# Side-chain recognition between a helical minibinder and a bacterial phosphatase domain

The starting design is a 73-residue minibinder that lays two helices against a tyrosine-specific protein phosphatase domain-containing protein from Alphaproteobacteria.

Target sequence: MLIWSGNHHTVENGRFYRSAQLSGSELAHEIDAYHIRSVLNLRGPNPSKDWYRDELAATKAHGAKHYDIGISALSLVPKRKLAQILAVLRDAPKPILVHCASGADRTGFVSALYRYVVLGQSARKAKQELSLWYGHFPYLVSRSGAMDESASDYFARHSPGS

Starting binder: SEEEELEKLKEKFMKIIYEIFKKLAKKIKKEFGIKGEKSLEELYDIISFPYQKAVEVFRQIMEKLRKKLKKKQ

The predicted pose of the binder on its target:
């Protein structure tokens, strides 16, 4: 039997998980099942949307910290947002769950950053988080993948672990 | 090896699925005259979700096939 998993994948067991956007009840289940201490929302604040209010309620009710850092899947990640993301990856209580809408593009970029910066893995290993296998769709509306370019730009300018 | 051949098959199918959805997105963009950056992001969200669903179904099928092959060996 095939079960929708919310595009859930382990990046580092016990420390970093990735997913698509989950319902409030799905998120509550994830927080409890994986002992999630932090949730990073890459869609940014959406206070007029039910999903966002449900997400905030679930994280509060189940004792997780909630972080909003909105980025576009279709544009290069600005330096300010990159710095905010890196600060969360470094400082937020673990385990952390990172999500966007589909869990593939923006989430893949942040997962790649985690492997490169926090785990000190090679650019090649880190870029596996942006593979088609996770449903990464870099060229939907443009000739280049903005998340792929953002990762490559960072890795070209920094050593693993920095 | 069987693992390598299975991985090659996965990549071939993933590229086929990707090209179908890329063509679909292109057609929708043209038919609805979608040009503004915000409208493009909305199209991206709309089309990327069914694409992700197709990928997840395929991933689960391939994992079941992998387990059956290991079990028979």
């Amino acid at each position: 039997m095939l079960i929708w998993s919310g595009n859930h994948h382990t990046v580092e067991n016990g420390r970093f998980y990735r997913s698509a956007q989950l319902s409030g009840s799905e998120l509550a289940h994830e927080i409890d099942a994986y002992h999630i201490r932090s949730v990073l929302n890459l869609r940014g604040p959406n206070p007029s949307k039910d999903w966002y209010r449900d997400e905030l309620a679930a994280t509060k009710a189940h004792g997780a910290k909630h972080y909003d850092i909105g980025i576009s899947a279709l544009s290069l990640v600005p330096k300010r947002k990159l710095a905010q993301i890196l600060a969360v990856l470094r400082d937020a209580p673990k385990p952390i769950l990172v999500h966007c809408a589909s869990g593939a593009d923006r989430t893949g970029f942040v997962s790649a950053l985690y492997r490169y910066v926090v785990l000190g893995q090679s650019a090649r290993k880190a870029k596996q988080e942006l593979s088609l296998w996770y449903g990464h769709f870099p060229y939907l509306v443009s000739r280049s993948g903005a998340m792929d370019e953002s990762a490559s730009d960072y890795f070209a300018r920094h050593s693993p672990g920095s | 090896s069987e693992e390598e051949e299975l991985e090659k098959l996965k990549e071939k199918f993933m590229k086929i699925i990707y090209e179908i959805f890329k063509k679909l997105a292109k057609k929708i963009k043209k038919e609805f005259g979608i040009k503004g950056e915000k409208s493009l992001e909305e199209l991206y969200d709309i089309i990327s979700f069914p694409y992700q669903k197709a990928v997840e179904v395929f991933r689960q099928i391939m994992e079941k096939l992998r387990k059956k092959l290991k079990k028979k060996q």

On the binder's first helix, Met14, Tyr18 and Phe21 cover a largely hydrophobic target patch formed by Leu132, Trp133, Phe137 and Tyr139. On the second, binder Tyr44 and Asp45 engage target Asp105 and Arg106, while Gln52, Glu56 and Arg59 hydrogen-bond to the target's N-terminal segment. All structures and binding effects described here come from computed models, not from measurement.

## 1. Phe21Trp

The predicted grip of the Phe21Trp mutant on the target loosens. In the starting design, binder Phe21 packs against target Phe137. The mutant yields no reliable pose, so poor accommodation of the larger indole is only an inference.

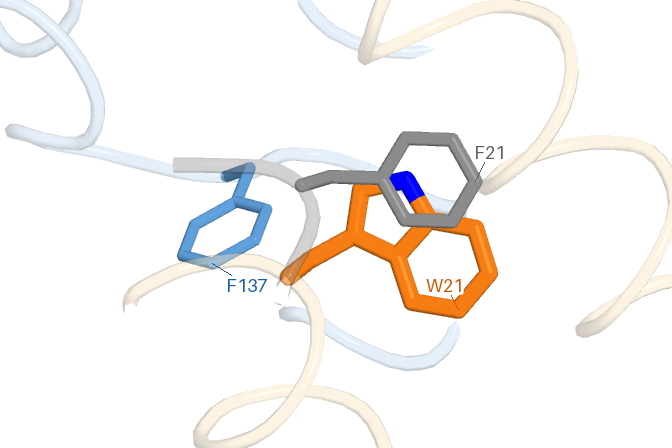
Phe21Trp beside target Phe137, with the old side chain in gray, the new one in orange and target residues in blue. The close-ups each come from a single predicted structure, whose polar contacts are dashed; the description keeps to bonds found in a majority of the models.

## 2. Tyr18Trp and Tyr51Trp

Together, Tyr18Trp and Tyr51Trp compromise predicted affinity. Binder Tyr18 lies against target Leu132, Phe137 and Tyr139, and Tyr51 against Gly135 and Phe137. Enlarging both rings may crowd their shared partner, but the mutant's placement is too uncertain to tell.

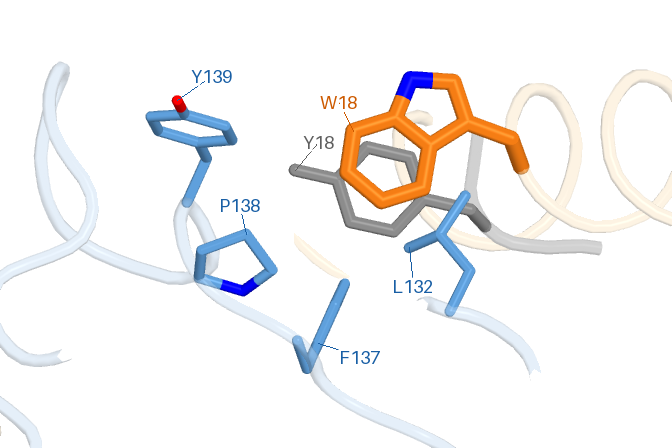
Tyr18Trp, overlaid on the earlier design's pose, with target Leu132, Phe137 and Tyr139.

## 3. Phe49Met and Ile61Leu

Benchmarked against the current lead, still the starting design, the Phe49Met/Ile61Leu mutant ranks lower for predicted binding. Binder Phe49 has no persistent partner and Ile61 only grazes target Leu2. These sparse contacts do not explain the loss, and the mutant has no dependable pose.

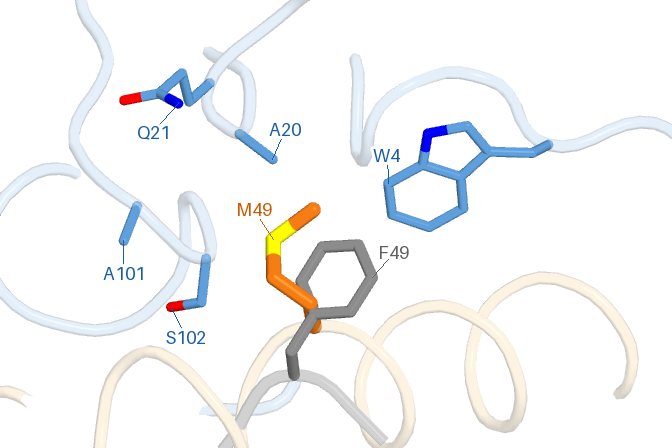
Phe49Met with target Trp4, Ala20 and Gln21.

## 4. Phe21Ile

Phe21Ile is expected to weaken the complex. A branched aliphatic group replaces the ring that meets target Phe137, and the model cannot place the binder with confidence. With tryptophan also disfavored, shape seems to matter here beyond hydrophobicity.

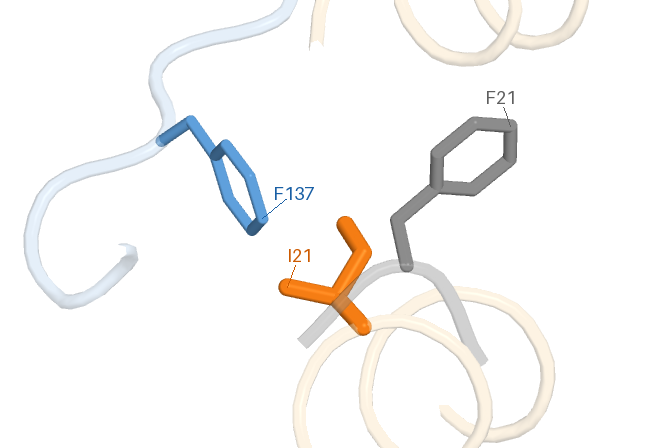
Phe21Ile, overlaid on the earlier design's pose, with target Phe137.

## 5. Tyr18Gly and Gln52Ala

Given Tyr18Gly and Gln52Ala, the model expects greatly improved binding. Tyr18 gives up its packing and its hydrogen bond to the target's Tyr139 backbone, leaving a glycine that just brushes Phe137 and Tyr139. Gln52 surrenders hydrogen bonds to target Asn7 and the Tyr134 backbone, and the alanine rests on Ser102.

Elsewhere, binder Glu41 and Glu56 gain packing against target Ser72 and Ser5, respectively. Removing bulk may let the helices seat better, although neither mutation can be credited alone. This mutant becomes the current lead.

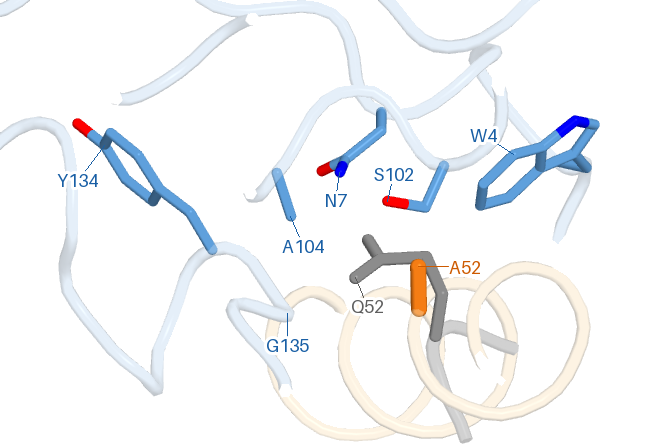
Gln52Ala with target Asn7, Ser102 and Tyr134.

## 6. Ala25Gly

The modelled grip of the Ala25Gly mutant slackens. Both residues barely reach target Leu140, but binder Leu43 loses that leucine as Ile47 gains it, and Lys22 leaves target Tyr139. Glycine's low helix propensity may be the cost here.

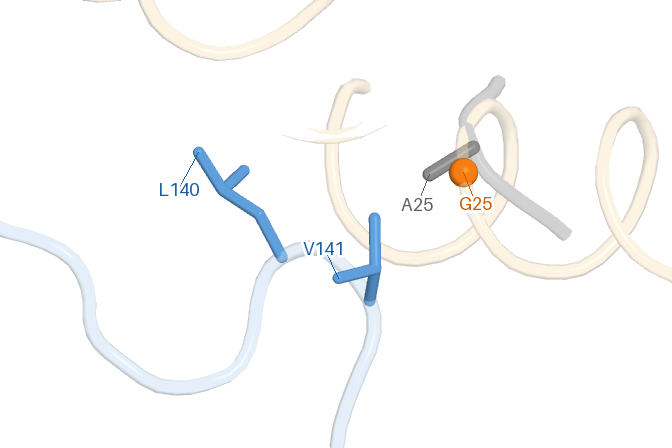
Ala25Gly with target Leu140 and Val141.

## 7. Ala25Leu and Arg59Ile

The Ala25Leu and Arg59Ile mutations severely compromise predicted affinity. Leu25 reaches target Val141, and Ile59 still packs on Trp133. Isoleucine, however, cannot reproduce the arginine's hydrogen bonds to target Asn7, His9 and the Trp133 backbone. Their loss is a plausible cause, though the pairing leaves it unproven.

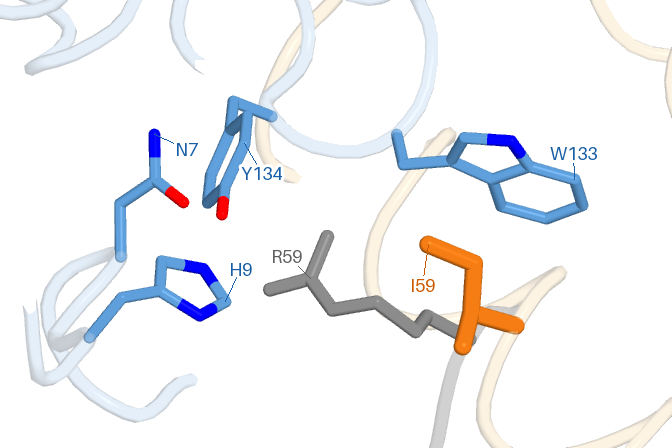
Arg59Ile with target Asn7, His9 and Trp133.

## 8. Leu40Ile and Glu56Asp

Set against the current lead, the Leu40Ile/Glu56Asp mutant ranks lower for predicted binding. Position 40 trades packing on target Val141 for a glancing touch on Leu74. Asp56 keeps target Trp4 and the hydrogen bonds to Ser5 but misses the Asn7 backbone, as might be expected of an acid one methylene shorter.

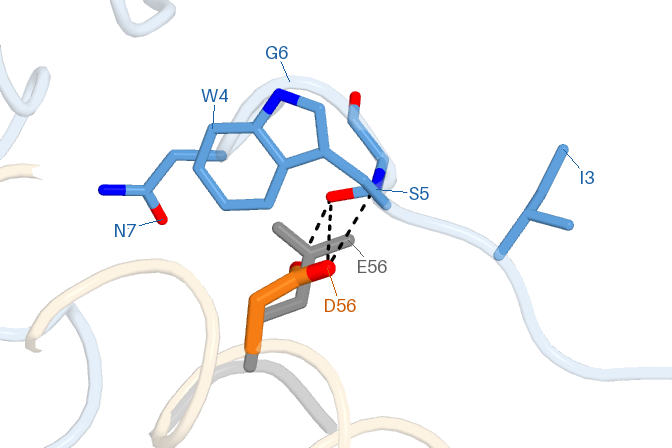
Glu56Asp with target Trp4, Ser5 and Asn7.

## 9. Phe21Leu and Glu56Gln

Phe21Leu with Glu56Gln is expected to weaken the complex greatly. The pair removes the ring facing target Phe137 and neutralizes the carboxylate that bonds to Ser5 and the Asn7 backbone. Either change could matter, and no trustworthy pose emerges to show how.

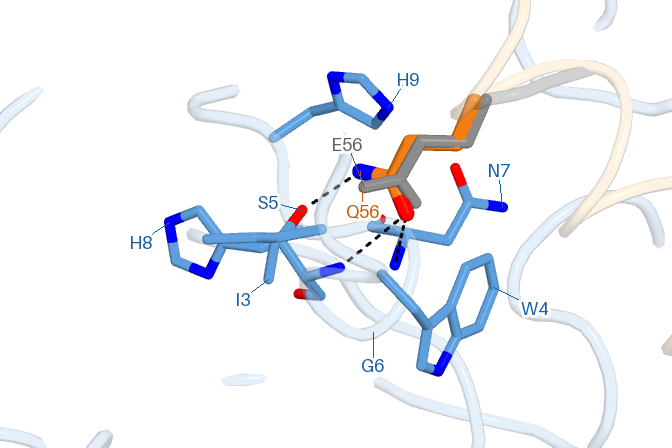
Glu56Gln with target Trp4, Ser5 and Asn7.

## 10. Glu56Ala and Arg59Lys

With Glu56Ala and Arg59Lys, the model expects diminished binding. Ala56 still touches target Trp4 but has no side-chain group for hydrogen bonding. Lys59 retains the bond to His9 and the packing on Trp133, yet loses the bonds to Asn7 and the Trp133 backbone. The thinner polar network probably contributes to the decline.

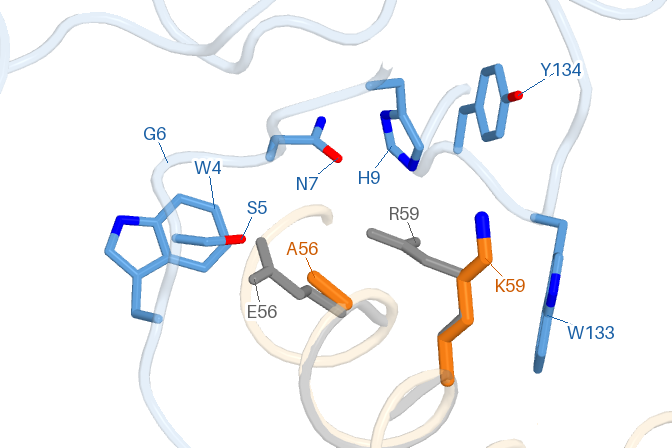
Glu56Ala and Arg59Lys with target Trp4, Ser5, Asn7, His9 and Trp133.

## 11. Ser48Thr

The Ser48Thr mutant's predicted hold on the target loosens. Threonine keeps the serine's light contact with target Ser102 and Asp105 and also grazes Leu140, while neighboring contacts shuffle. A β-branched residue may sit awkwardly in this helix, but the contacts offer no clear explanation.

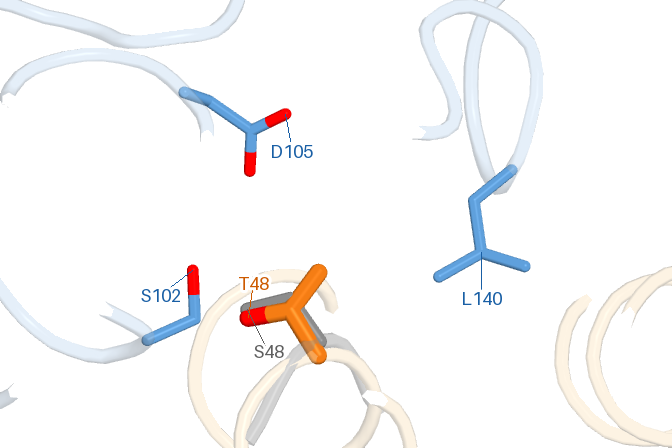
Ser48Thr with target Ser102, Asp105 and Leu140.

## 12. Met14Phe

The Met14Phe mutation boosts predicted affinity. The partners remain target Leu132 and Trp133, which a rigid aromatic ring may cover better than a flexible thioether. Binder Lys10 also gains Leu132, Lys22 moves from Tyr139 to Phe137, and Leu43 moves from Leu140 to Val141.

Binder Phe21 loses its packing on Phe137, so that contact seems dispensable. Phe14 joins the current lead.

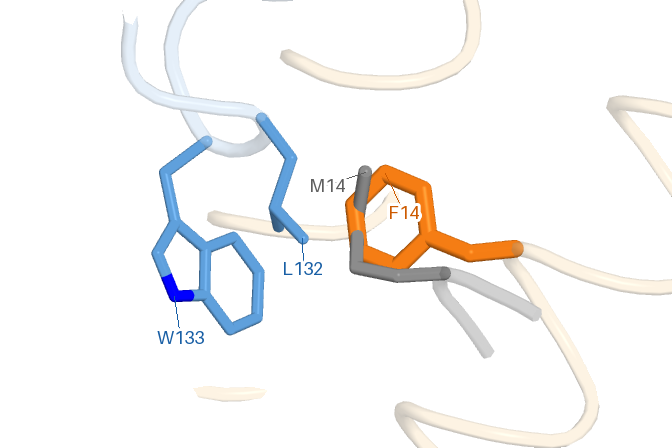
Met14Phe with target Leu132 and Trp133.

## 13. Phe49His

Compared with the current lead, the Phe49His mutant ranks about equally for predicted binding. Binder Phe49 by now packs on target Trp4 and Ala20, and histidine keeps only Trp4. A smaller, more polar ring appears adequate, but the lead retains phenylalanine.

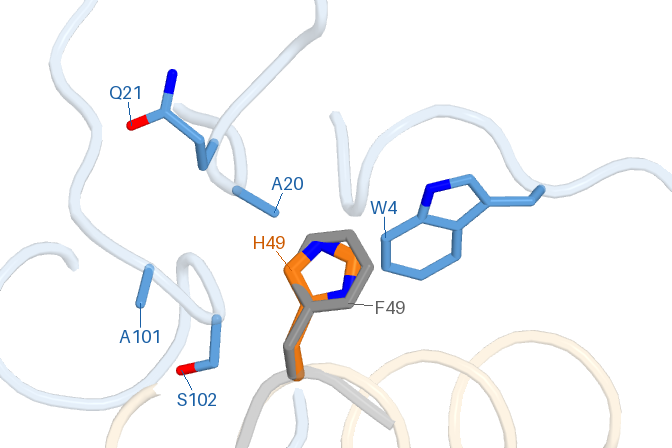
Phe49His with target Trp4 and Ala20.

## 14. Lys22Arg and Phe58Ala

Lys22Arg and Phe58Ala together are expected to weaken the complex sharply. Arg22 adds target Tyr139 to the lysine's partners, Phe137 and Leu140, but brings its positive charge near target Arg143. Ala58 abandons the phenylalanine's packing on Trp133. Repulsion and lost aromatic contact could both contribute.

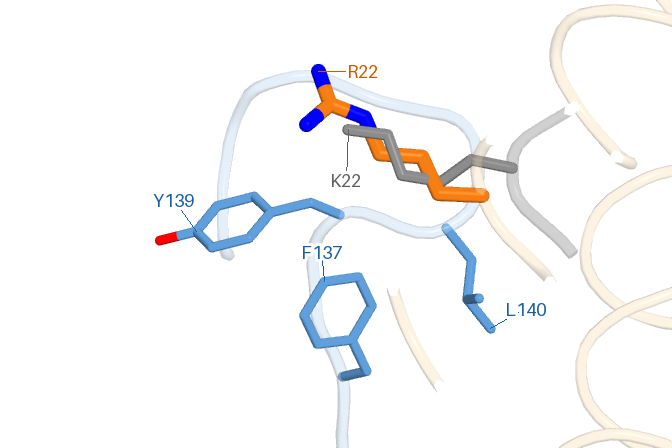
Lys22Arg with target Phe137, Tyr139 and Leu140.

## 15. Phe21Asn and Glu41Ser

Given Phe21Asn and Glu41Ser, the model expects much poorer binding. In the lead, Phe21 only skims target Leu140, while Glu41 hydrogen-bonds to Ser72 and forms a salt bridge with Arg106. Serine cannot supply that charge, and asparagine makes a hydrophobic position polar. The mutant's own pose is unresolved.

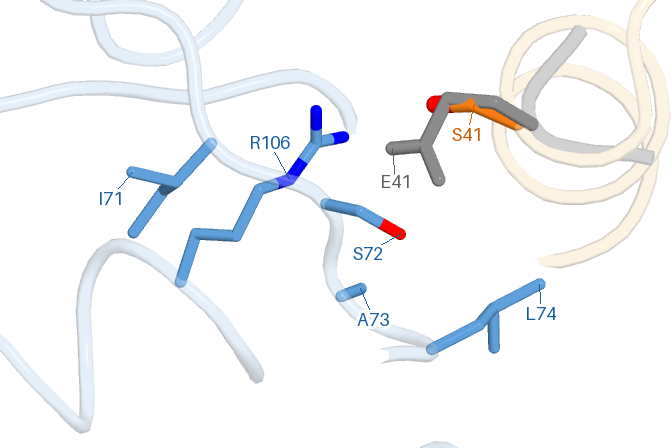
Glu41Ser with target Ser72 and Arg106.

## 16. Phe21Val

The computed grip of the Phe21Val mutant loosens markedly. Valine actually packs on target Leu140 more than the phenylalanine does, although binder Lys10 and Leu43 lose Leu132 and Val141, respectively. So large a penalty at a residue with so little target contact suggests that Phe21 supports the binder's own helix packing.

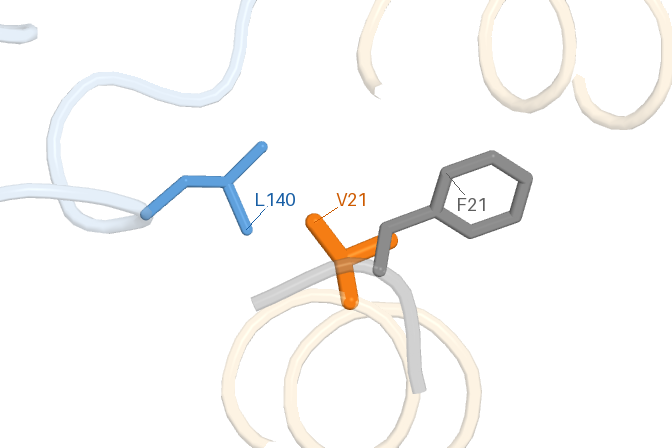
Phe21Val with target Leu140.

## 17. Asp45Glu and Ile61Val

The Asp45Glu and Ile61Val mutations reduce predicted affinity. Glu45 preserves the salt bridges to target Arg43 and Arg106 and the packing on Ala101, while the shorter Val61 nearly loses Leu2. Binder Phe49 also leaves target Ala20. The longer acid may displace its neighbors, or the lost packing on Leu2 may be responsible.

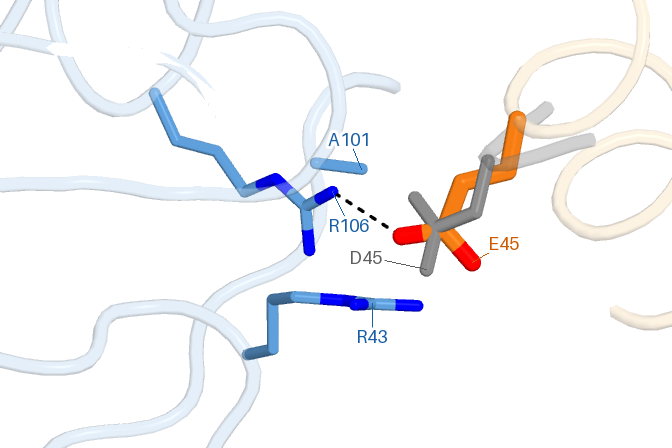
Asp45Glu with target Arg43, Ala101 and Arg106.

## 18. Ala25Tyr and Phe49Tyr

Benchmarked against the current lead, the Ala25Tyr/Phe49Tyr mutant ranks higher for predicted binding. Tyr25 packs on target Leu140 and Val141, which alanine hardly reaches. Tyr49 keeps Trp4 and Ala20 and adds a hydrogen bond to Trp4.

These gains appear to outweigh the contacts that binder Lys10 and Leu43 lose, though the share of each mutation is unknown. Both tyrosines enter the current lead.

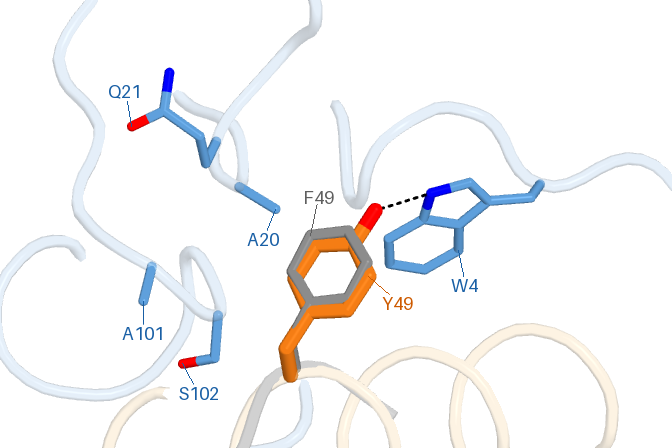
Phe49Tyr with target Trp4 and Ala20.

## 19. Phe21Trp and Phe58Leu

Phe21Trp combined with Phe58Leu is expected to weaken the complex. Trp21 merely grazes target Leu140, Leu58 makes no lasting contact with Trp133, and binder Phe14 loses Leu132. This agrees with the other replacement at position 58, but Phe21Trp is already unfavorable alone in the starting design and may account for the decline.

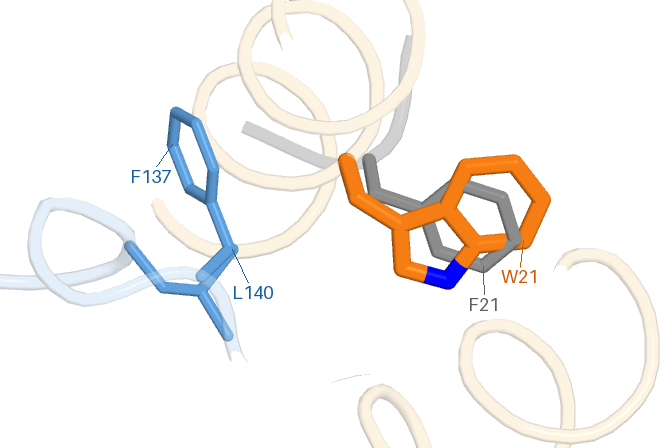
Phe21Trp with target Phe137 and Leu140.

## What the target asks of a binder

The best design overall is mutant 18, which carries Met14Phe, Tyr18Gly, Ala25Tyr, Phe49Tyr and Gln52Ala. It has a confidently modelled interface and is predicted to bind far better than the starting design.

Final binder: SEEEELEKLKEKFFKIIGEIFKKLYKKIKKEFGIKGEKSLEELYDIISYPYAKAVEVFRQIMEKLRKKLKKKQ

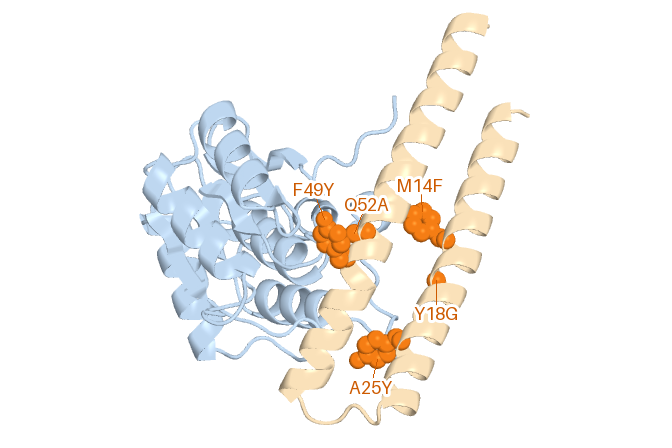
The final complex, with the target in pale blue, the binder in pale orange and side chains that differ from the start as orange spheres.

The predictions favor aromatic cover for the target's hydrophobic surfaces: binder Phe14 and Phe58 at Trp133, Tyr25 at Leu140 and Val141, and Tyr49 at Trp4. Only the gain from Phe14 is isolated by a single mutation. Binder Tyr44, spanning target Ala73, Leu74, Asp105 and Leu140, and Tyr51, on Gly135 and Phe137, persist from the start. Between these larger groups, the models favor small residues at binder positions 18 and 52, judged as a pair.

Among polar residues, they favor keeping binder Asp45 opposite target Arg43 and Arg106, Glu41 at Ser72, and Glu56 along Ser5 and the Asn7 backbone. Arg59 also appears worth keeping, although in the final model it only packs on Trp133. The evidence for all of these comes from paired mutations.

The predictions argue against replacing binder Phe21, even though it makes little contact with the target, and against glycine at 25 or threonine at 48. More tentatively, they disfavor shortening or neutralizing Glu56, removing the ring at 58, and bringing positive charge close to target Arg143.